The starting design was a 116-residue nanobody directed at the biotin carboxyl carrier protein of Corynebacterium. All the structures and binding outcomes described here came from computation, and none was measured.

Target: MVDVCAPFAGVIRWEVAANDAVATGQTIGVVEAVKLEAPVVAPCPGTIAELLAGEFSDVEGGQLLARISPSASEGE

Starting nanobody: QVQLVESGGGLVQPRGSLRLSCAASGFTESIFYISWYRQAPGKEREMVSTIYFFVDATNYSDSVKGRFTISRDNAKNTVYLHMNSLKPEDTAVYYCNAVTRGGQPWGQGTQVTVSS

Predicted starting complex, target first:
Amino acid sequence: MVDVCAPFAGVIRWEVAANDAVATGQTIGVVEAVKLEAPVVAPCPGTIAELLAGEFSDVEGGQLLARISPSASEGE
Amino acid sequence: QVQLVESGGGLVQPRGSLRLSCAASGFTESIFYISWYRQAPGKEREMVSTIYFFVDATNYSDSVKGRFTISRDNAKNTVYLHMNSLKPEDTAVYYCNAVTRGGQPWGQGTQVTVSS
Repeated sequence: MVDVCAPFAGVIRWEVAANDAVATGQTIGVVEAVKLEAPVVAPCPGTIAELLAGEFSDVEGGQLLARISPSASEGE
Repeated sequence: QVQLVESGGGLVQPRGSLRLSCAASGFTESIFYISWYRQAPGKEREMVSTIYFFVDATNYSDSVKGRFTISRDNAKNTVYLHMNSLKPEDTAVYYCNAVTRGGQPWGQGTQVTVSS
């Protein structure tokens, strides 16, 4: 499992759902603050295992947002 | 409009150490976070570690926790990856990537080779 965290406090918008396939660097969501939007990107190719924050919910900086189950995992 | 240049790669013996550098230039105020990724031959590129610029937080993949440390020097606009207890499995091209307001630029990569 690989964790994806919020870059700062804001509101999360998702572009993917649980069980969706993702590629490294693919934008999976956006965290919005006042006049700032930061993409949240997939750290590896794989599948969205969990989305741990609800769509449009408030998140804190550093908060765990999603977990990715890597495809072609090398036994980590 | 952000440019990244990696350096510090090389050949190292198992259980050795290296420090990689990711020097950022241009509109560095736009950077939200920088990640180190690696790509071994025949494998997909994968995240190794991330440092967030707006909060005091870092993240590591399970394969490197306890062995690698990410840090930054704001005065030099540089992010470091301190690699210890290196294994042959760590052999890869290491890339840094920034997520910014204006895009998600990549560096050109630096080769790390851990001989067996």

Residues are numbered sequentially along each chain, not by an antibody scheme. In CDR1, the nanobody's Phe32 lay against the target's Phe8 and the strand from Leu36 to Ala38. Its neighbour Tyr33 met the target's Pro7 and hydrogen-bonded to the backbone of Pro39 and Val41, two residues also covered by Val99 of CDR3. In CDR2, Tyr52 rested against the target's Cys5 and Pro7, Phe54 against Phe8, and Val55 against Gly61, while Asn59 hydrogen-bonded to the backbone of Asp3.

The framework took part as well. Tyr37, Glu44, Arg45 and Met47 engaged the target's loop residues Thr24, Pro43 and Pro45, through side-chain packing and backbone hydrogen bonds. The nanobody's Glu46 sat close to a like charge, the target's Glu76.

Each new design was built on the best one so far, called the template, and compared with it. The starting nanobody was the first template.

## Design 1: Q104N

With Q104N in CDR3, the design ranked lower than the template. Gln104 had only brushed the target's Gly25, Thr27, Pro39 and Val41, and the variant could not be placed reliably. Asparagine keeps the amide on a shorter arm, so reach may have mattered, but such faint contacts explained little.

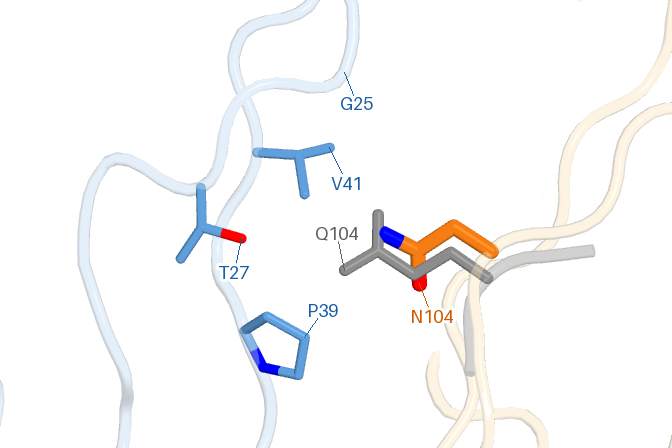
Q104N beside the target's Gly25, Thr27, Pro39 and Val41, with the old side chain gray, the new one orange and target residues blue. Here and below, any dashes link polar atoms that lie close in one sampled model; only those that persist from model to model count as bonds in the text.

## Design 2: Y33I/F54Q

Y33I/F54Q was predicted to be harmful, and left the binding pose uncertain. Isoleucine lacks the hydroxyl with which Tyr33 presumably bonded to the target's backbone at Pro39 and Val41. Glutamine put a polar group where Phe54 had met the target's Phe8. Either change could have been responsible.

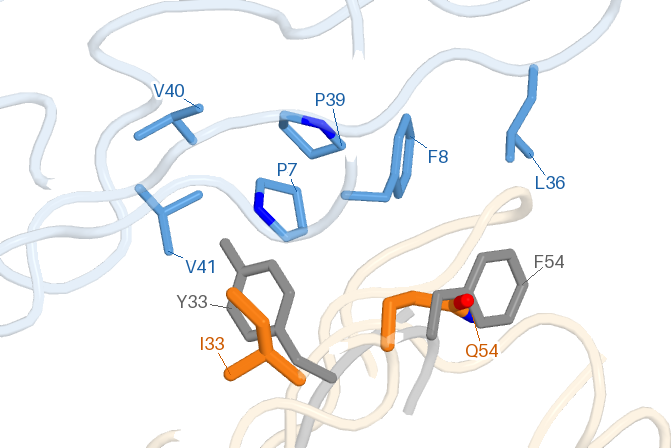
Y33I/F54Q with the target's Pro7, Phe8, Leu36 and Pro39 to Val41.

## Design 3: Y52F/V55Q

The modelled interaction became much weaker with Y52F/V55Q. No dependable pose emerged. The first mutation removed only the hydroxyl from the ring that lay against the target's Cys5 and Pro7, and the second put a longer, polar side chain beside Gly61. Their effects could not be separated.

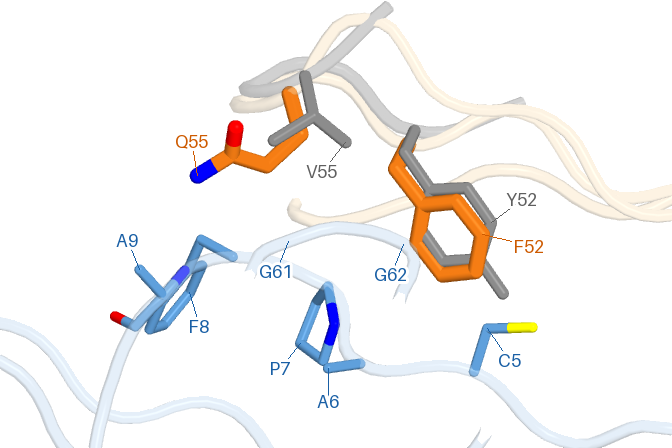
Y52F/V55Q near the target's Cys5 to Ala9, Gly61 and Gly62.

## Design 4: Y52S

Y52S ranked far lower, and its position on the target was unresolved. Serine has a hydroxyl but almost none of tyrosine's reach or surface. Aromatic rings sit well against proline, so losing the cover over the target's Pro7 and nearby Cys5 was a plausible cause.

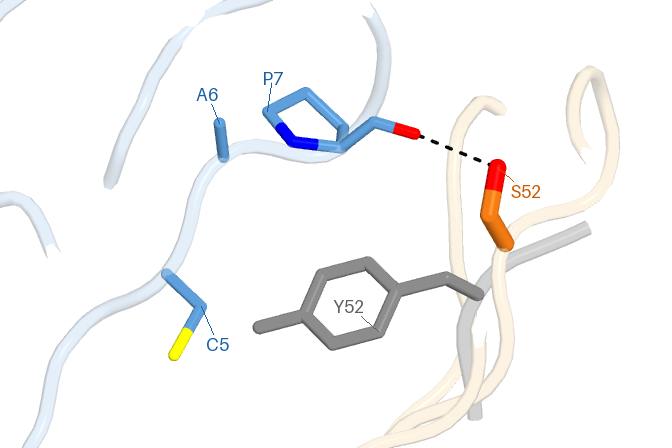
Y52S opposite the target's Cys5, Ala6 and Pro7.

## Design 5: Y52F/N59S

Y52F/N59S was predicted to destabilize the complex severely. Serine might have been too short to replace the hydrogen bond from Asn59 to the backbone of the target's Asp3, though there was no trustworthy pose in which to check. Both designs containing Y52F had now fared badly. That cast suspicion on the missing hydroxyl, but each carried a second mutation.

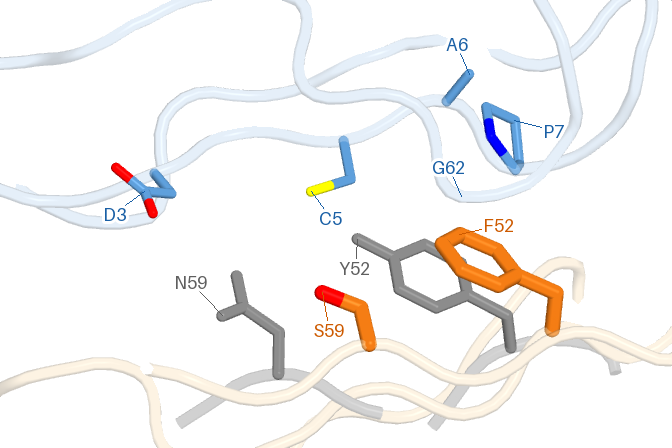
Y52F/N59S alongside the target's Asp3, Cys5, Pro7 and Gly62.

## Design 6: F32I/N59Q

Combining F32I with N59Q weakened the modelled interaction and gave no well-defined complex. Isoleucine is hydrophobic, but it lacks the flat face that Phe32 had presented to the target's Phe8, Leu36, Glu37 and Ala38. Glutamine lengthened the side chain that had bonded to the target's Asp3. The loss could have come from either site.

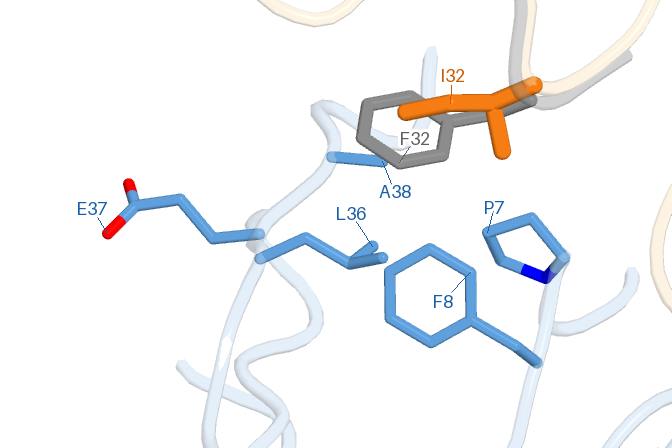
The F32I mutation with the target's Pro7, Phe8 and Leu36 to Ala38.

## Design 7: F32W

F32W was predicted to be very harmful. Phe32 had fitted against both the target's Phe8 and the strand at Leu36 to Ala38, whereas the tryptophan variant had no convincing placement. The larger ring may have been too bulky. Together with the previous design, this suggested a site that selects for shape as well as hydrophobicity.

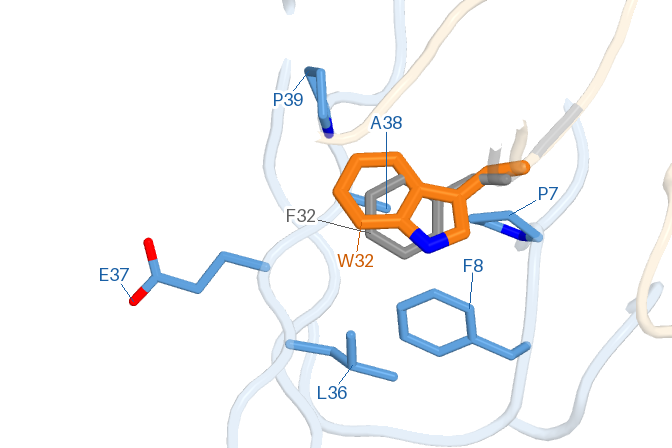
F32W next to the target's Pro7, Phe8 and Leu36 to Pro39.

## Design 8: Y33I/Q104N

The Y33I/Q104N design ranked lower, again with its pose in doubt. It gave up the tyrosine that had met the target's Pro7 and bonded to the backbone of Pro39 and Val41. Since Q104N had already ranked lower alone, the result said little about Y33I itself.

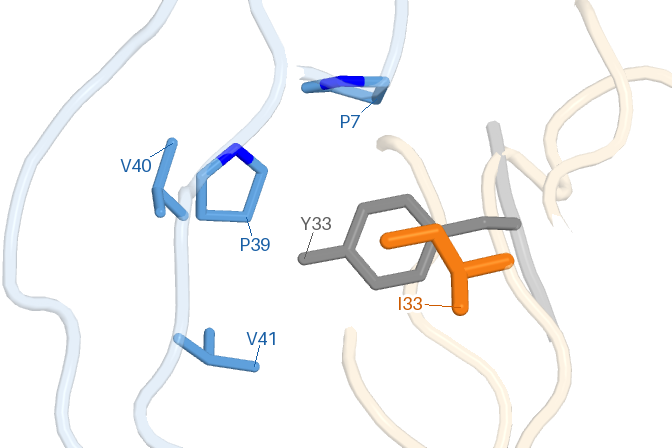
The Y33I mutation facing the target's Pro7 and Pro39 to Val41.

## Design 9: V55I

V55I made the modelled interaction much stronger. Val55 had contacted only the target's Gly61, while Ile55 kept that contact and also reached Pro7 and Phe8. Isoleucine retains valine's branching and adds one carbon, which probably filled a little space between the target's loops with nonpolar surface. This design became the template.

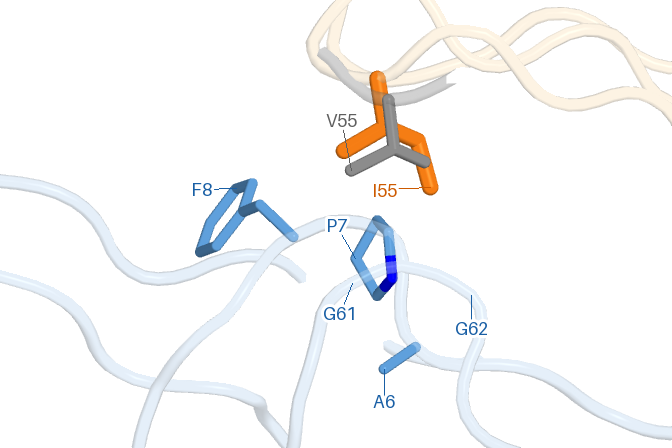
V55I among the target's Ala6, Pro7, Phe8, Gly61 and Gly62.

## Design 10: Q104N

On the V55I template, Q104N was predicted to destabilize the complex. Here Gln104 had made a hydrogen bond to the target's Thr27. Asn104 lost it and merely grazed Thr27, Pro39 and Val41. The shorter side chain apparently could not carry its amide far enough, which agreed with the result on the starting nanobody.

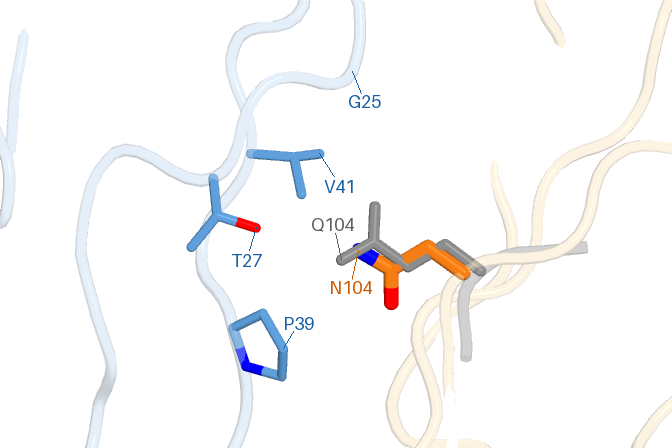
Q104N with the target's Gly25, Thr27, Pro39 and Val41.

## Design 11: F54L

F54L ranked below the template. In that template Phe54 touched both Phe8 and Leu36 of the target, and Leu54 kept only Phe8. Leucine preserved the nonpolar character, but the larger ring seemed necessary to span both residues.

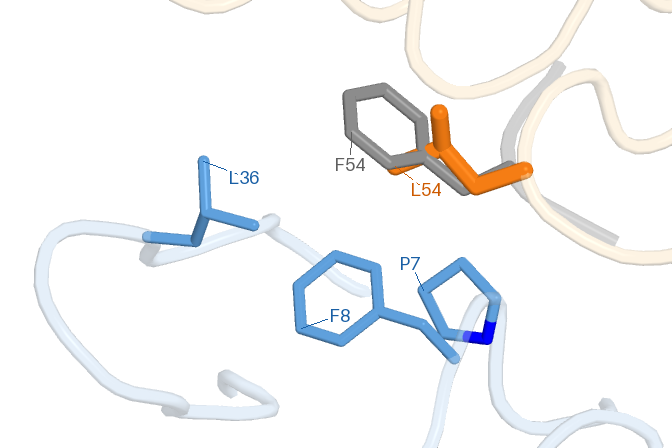
F54L close to the target's Pro7, Phe8 and Leu36.

## Design 12: R101Y/Q104S

A pair of CDR3 mutations, R101Y/Q104S, weakened the modelled interaction sharply. In the template, Arg101 had hydrogen-bonded to the backbone of the target's Lys35, and Gln104 to Thr27. Tyrosine lacks arginine's flexible, charged hydrogen-bond donor, and serine is shorter even than asparagine. Both bonds may have been lost, but the pose was too uncertain to tell.

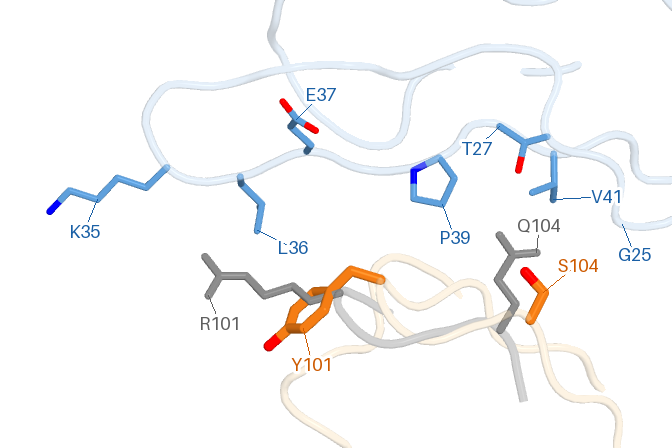
R101Y/Q104S near the target's Thr27, Lys35 to Glu37, Pro39 and Val41.

## Design 13: Y52M

Y52M was predicted to be strongly destabilizing, and the nanobody could not be positioned with confidence. Tyr52 had still rested against the target's Pro7 in the V55I template. Methionine offers a sizeable hydrophobic side chain, but it is flexible and has neither ring nor hydroxyl, so nonpolar bulk alone appeared insufficient.

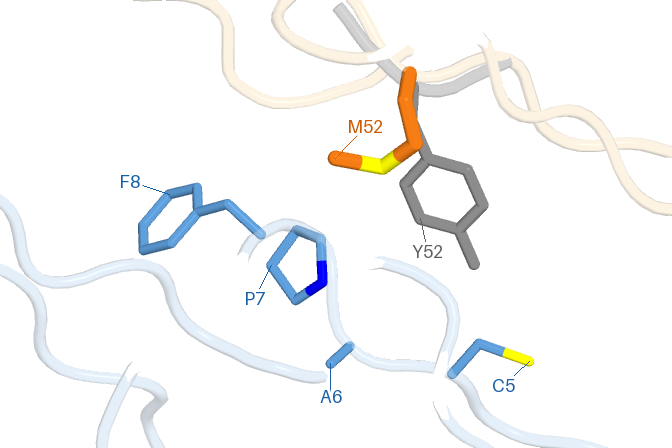
Y52M, superimposed on the template's pose, with the target's Cys5 to Phe8.

## Design 14: Y33F/Y52H

With Y33F/Y52H, the design ranked far lower and had no settled pose. Both positions had flanked the target's Pro7, and both remained aromatic. However, phenylalanine has no hydroxyl to offer the backbone of the target's Pro39, and histidine is smaller and more polar than tyrosine. Keeping rings at both sites was not enough, though the cost of each mutation was unknown.

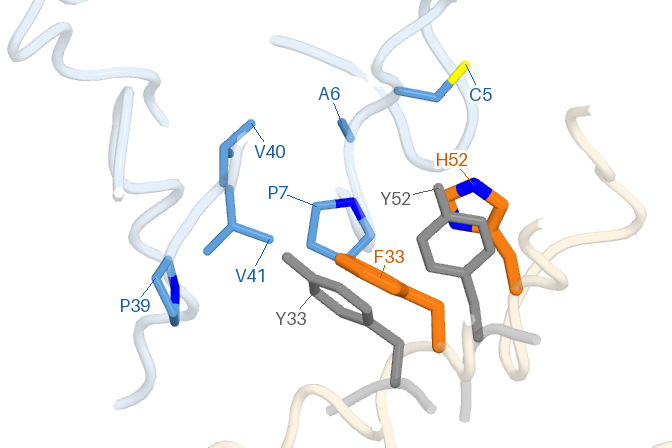
Y33F/Y52H with the target's Cys5 to Pro7 and Pro39 to Val41.

## Design 15: T28V/A57M

T28V/A57M was predicted to stabilize the complex greatly. Position 28 in CDR1 made no persistent contact with the target as either threonine or valine. In CDR2, Ala57 had made none either, but Met57 reached the target's Cys5 and Gly62. A long, flexible, nonpolar side chain suits a cysteine and the exposed backbone of a glycine. Met57 was thus the likelier source of the gain, although neither mutation was tested alone. Both joined V55I in the new template.

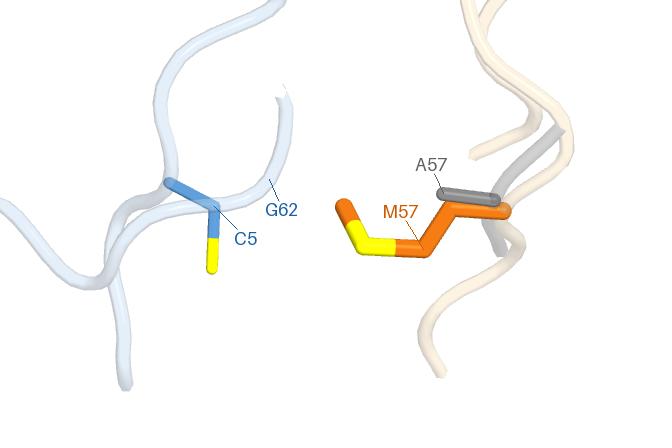
The A57M mutation beside the target's Cys5 and Gly62.

## Design 16: Y52L/F54K

The modelled interaction was far weaker after Y52L/F54K, with no reliable arrangement of the two chains. Leucine replaced the ring over the target's Pro7, and lysine brought a charge to the nonpolar patch of Phe8 and Leu36. Single mutations at each position had already ranked lower, so both changes may have contributed.

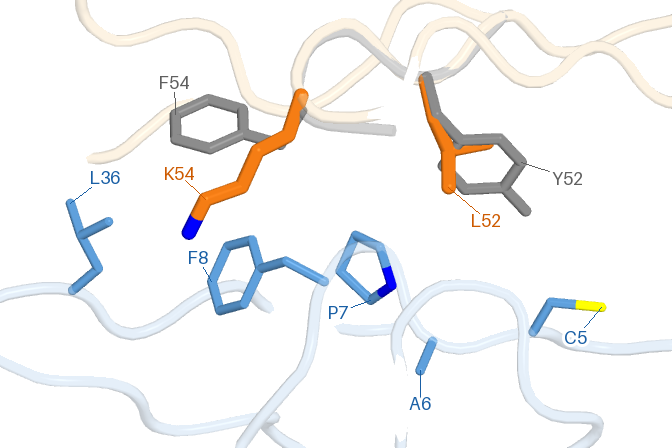
Y52L/F54K, overlaid on the template's pose, with the target's Cys5 to Phe8 and Leu36.

## Design 17: Y52P

Y52P ranked far below the template and yielded no credible pose. Proline removed the aromatic contact with the target's Pro7 and may also have distorted the backbone leading into CDR2. Given the results with serine and methionine, however, losing the tyrosine could have been reason enough.

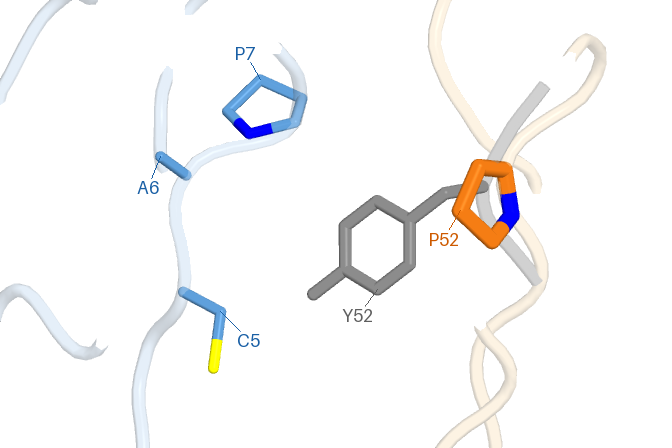
Y52P, placed in the template's pose, opposite the target's Cys5, Ala6 and Pro7.

## Design 18: F32Y/Y33R

F32Y/Y33R was predicted to do great harm, and the mode of binding was left unclear. Tyrosine added a hydroxyl to the ring lying against the target's Phe8 and Leu36 to Ala38. Arginine put a flexible, charged chain where Tyr33 had met Pro7 and bonded to the backbone of Pro39. Either could have disturbed this largely nonpolar surface, and the template stayed unchanged.

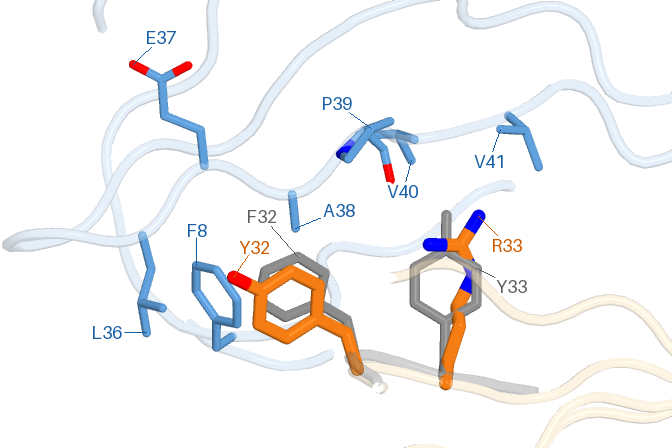
F32Y/Y33R, mapped onto the template's pose, with the target's Phe8 and Leu36 to Val41.

## The final design and the target's preferences

The best design was design 15, carrying T28V/V55I/A57M. It ranked far higher than the starting nanobody, and its interface was predicted with confidence.

Final nanobody: QVQLVESGGGLVQPRGSLRLSCAASGFVESIFYISWYRQAPGKEREMVSTIYFFIDMTNYSDSVKGRFTISRDNAKNTVYLHMNSLKPEDTAVYYCNAVTRGGQPWGQGTQVTVSS

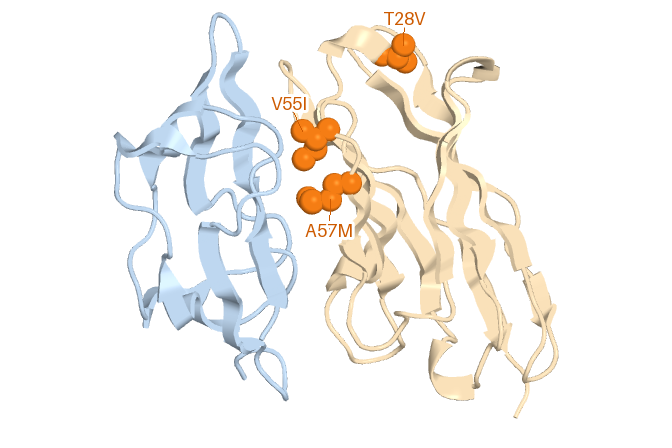
The final complex, with the target pale blue, the nanobody pale orange and the side chains that differ from the start as orange spheres.

The predictions favored an aromatic core around the target's Pro7, Phe8 and the strand beginning at Leu36. On the nanobody, that meant phenylalanine at 32, phenylalanine at 54 to span Phe8 and Leu36, and tyrosine at 52 against Pro7. Every design that replaced Tyr52 ranked far lower. Tyr33, with its hydrogen bond to the target's Pro39 backbone, also looked worth keeping, though it was only ever changed alongside another residue.

Beside this core, the predictions favored longer nonpolar side chains in CDR2: isoleucine at 55 and probably methionine at 57. In the final complex Ile55 contacted the target's Gly61, without the contacts to Pro7 and Phe8 seen earlier, and Met57 covered Cys5 and Gly62. In CDR3, position 104 did best with glutamine, which was long enough to bond to the target's Thr27. Val99 and the framework residues Tyr37, Glu44, Arg45 and Met47 kept their contacts but were never varied.

The changes to avoid, by these predictions, were replacing Tyr52, enlarging Phe32, shrinking Phe54 and shortening Gln104. Designs that put a charge into the aromatic core also ranked far lower, although only paired mutations tested this. The modelled complex fared best with its rings intact and more nonpolar surface added next to them.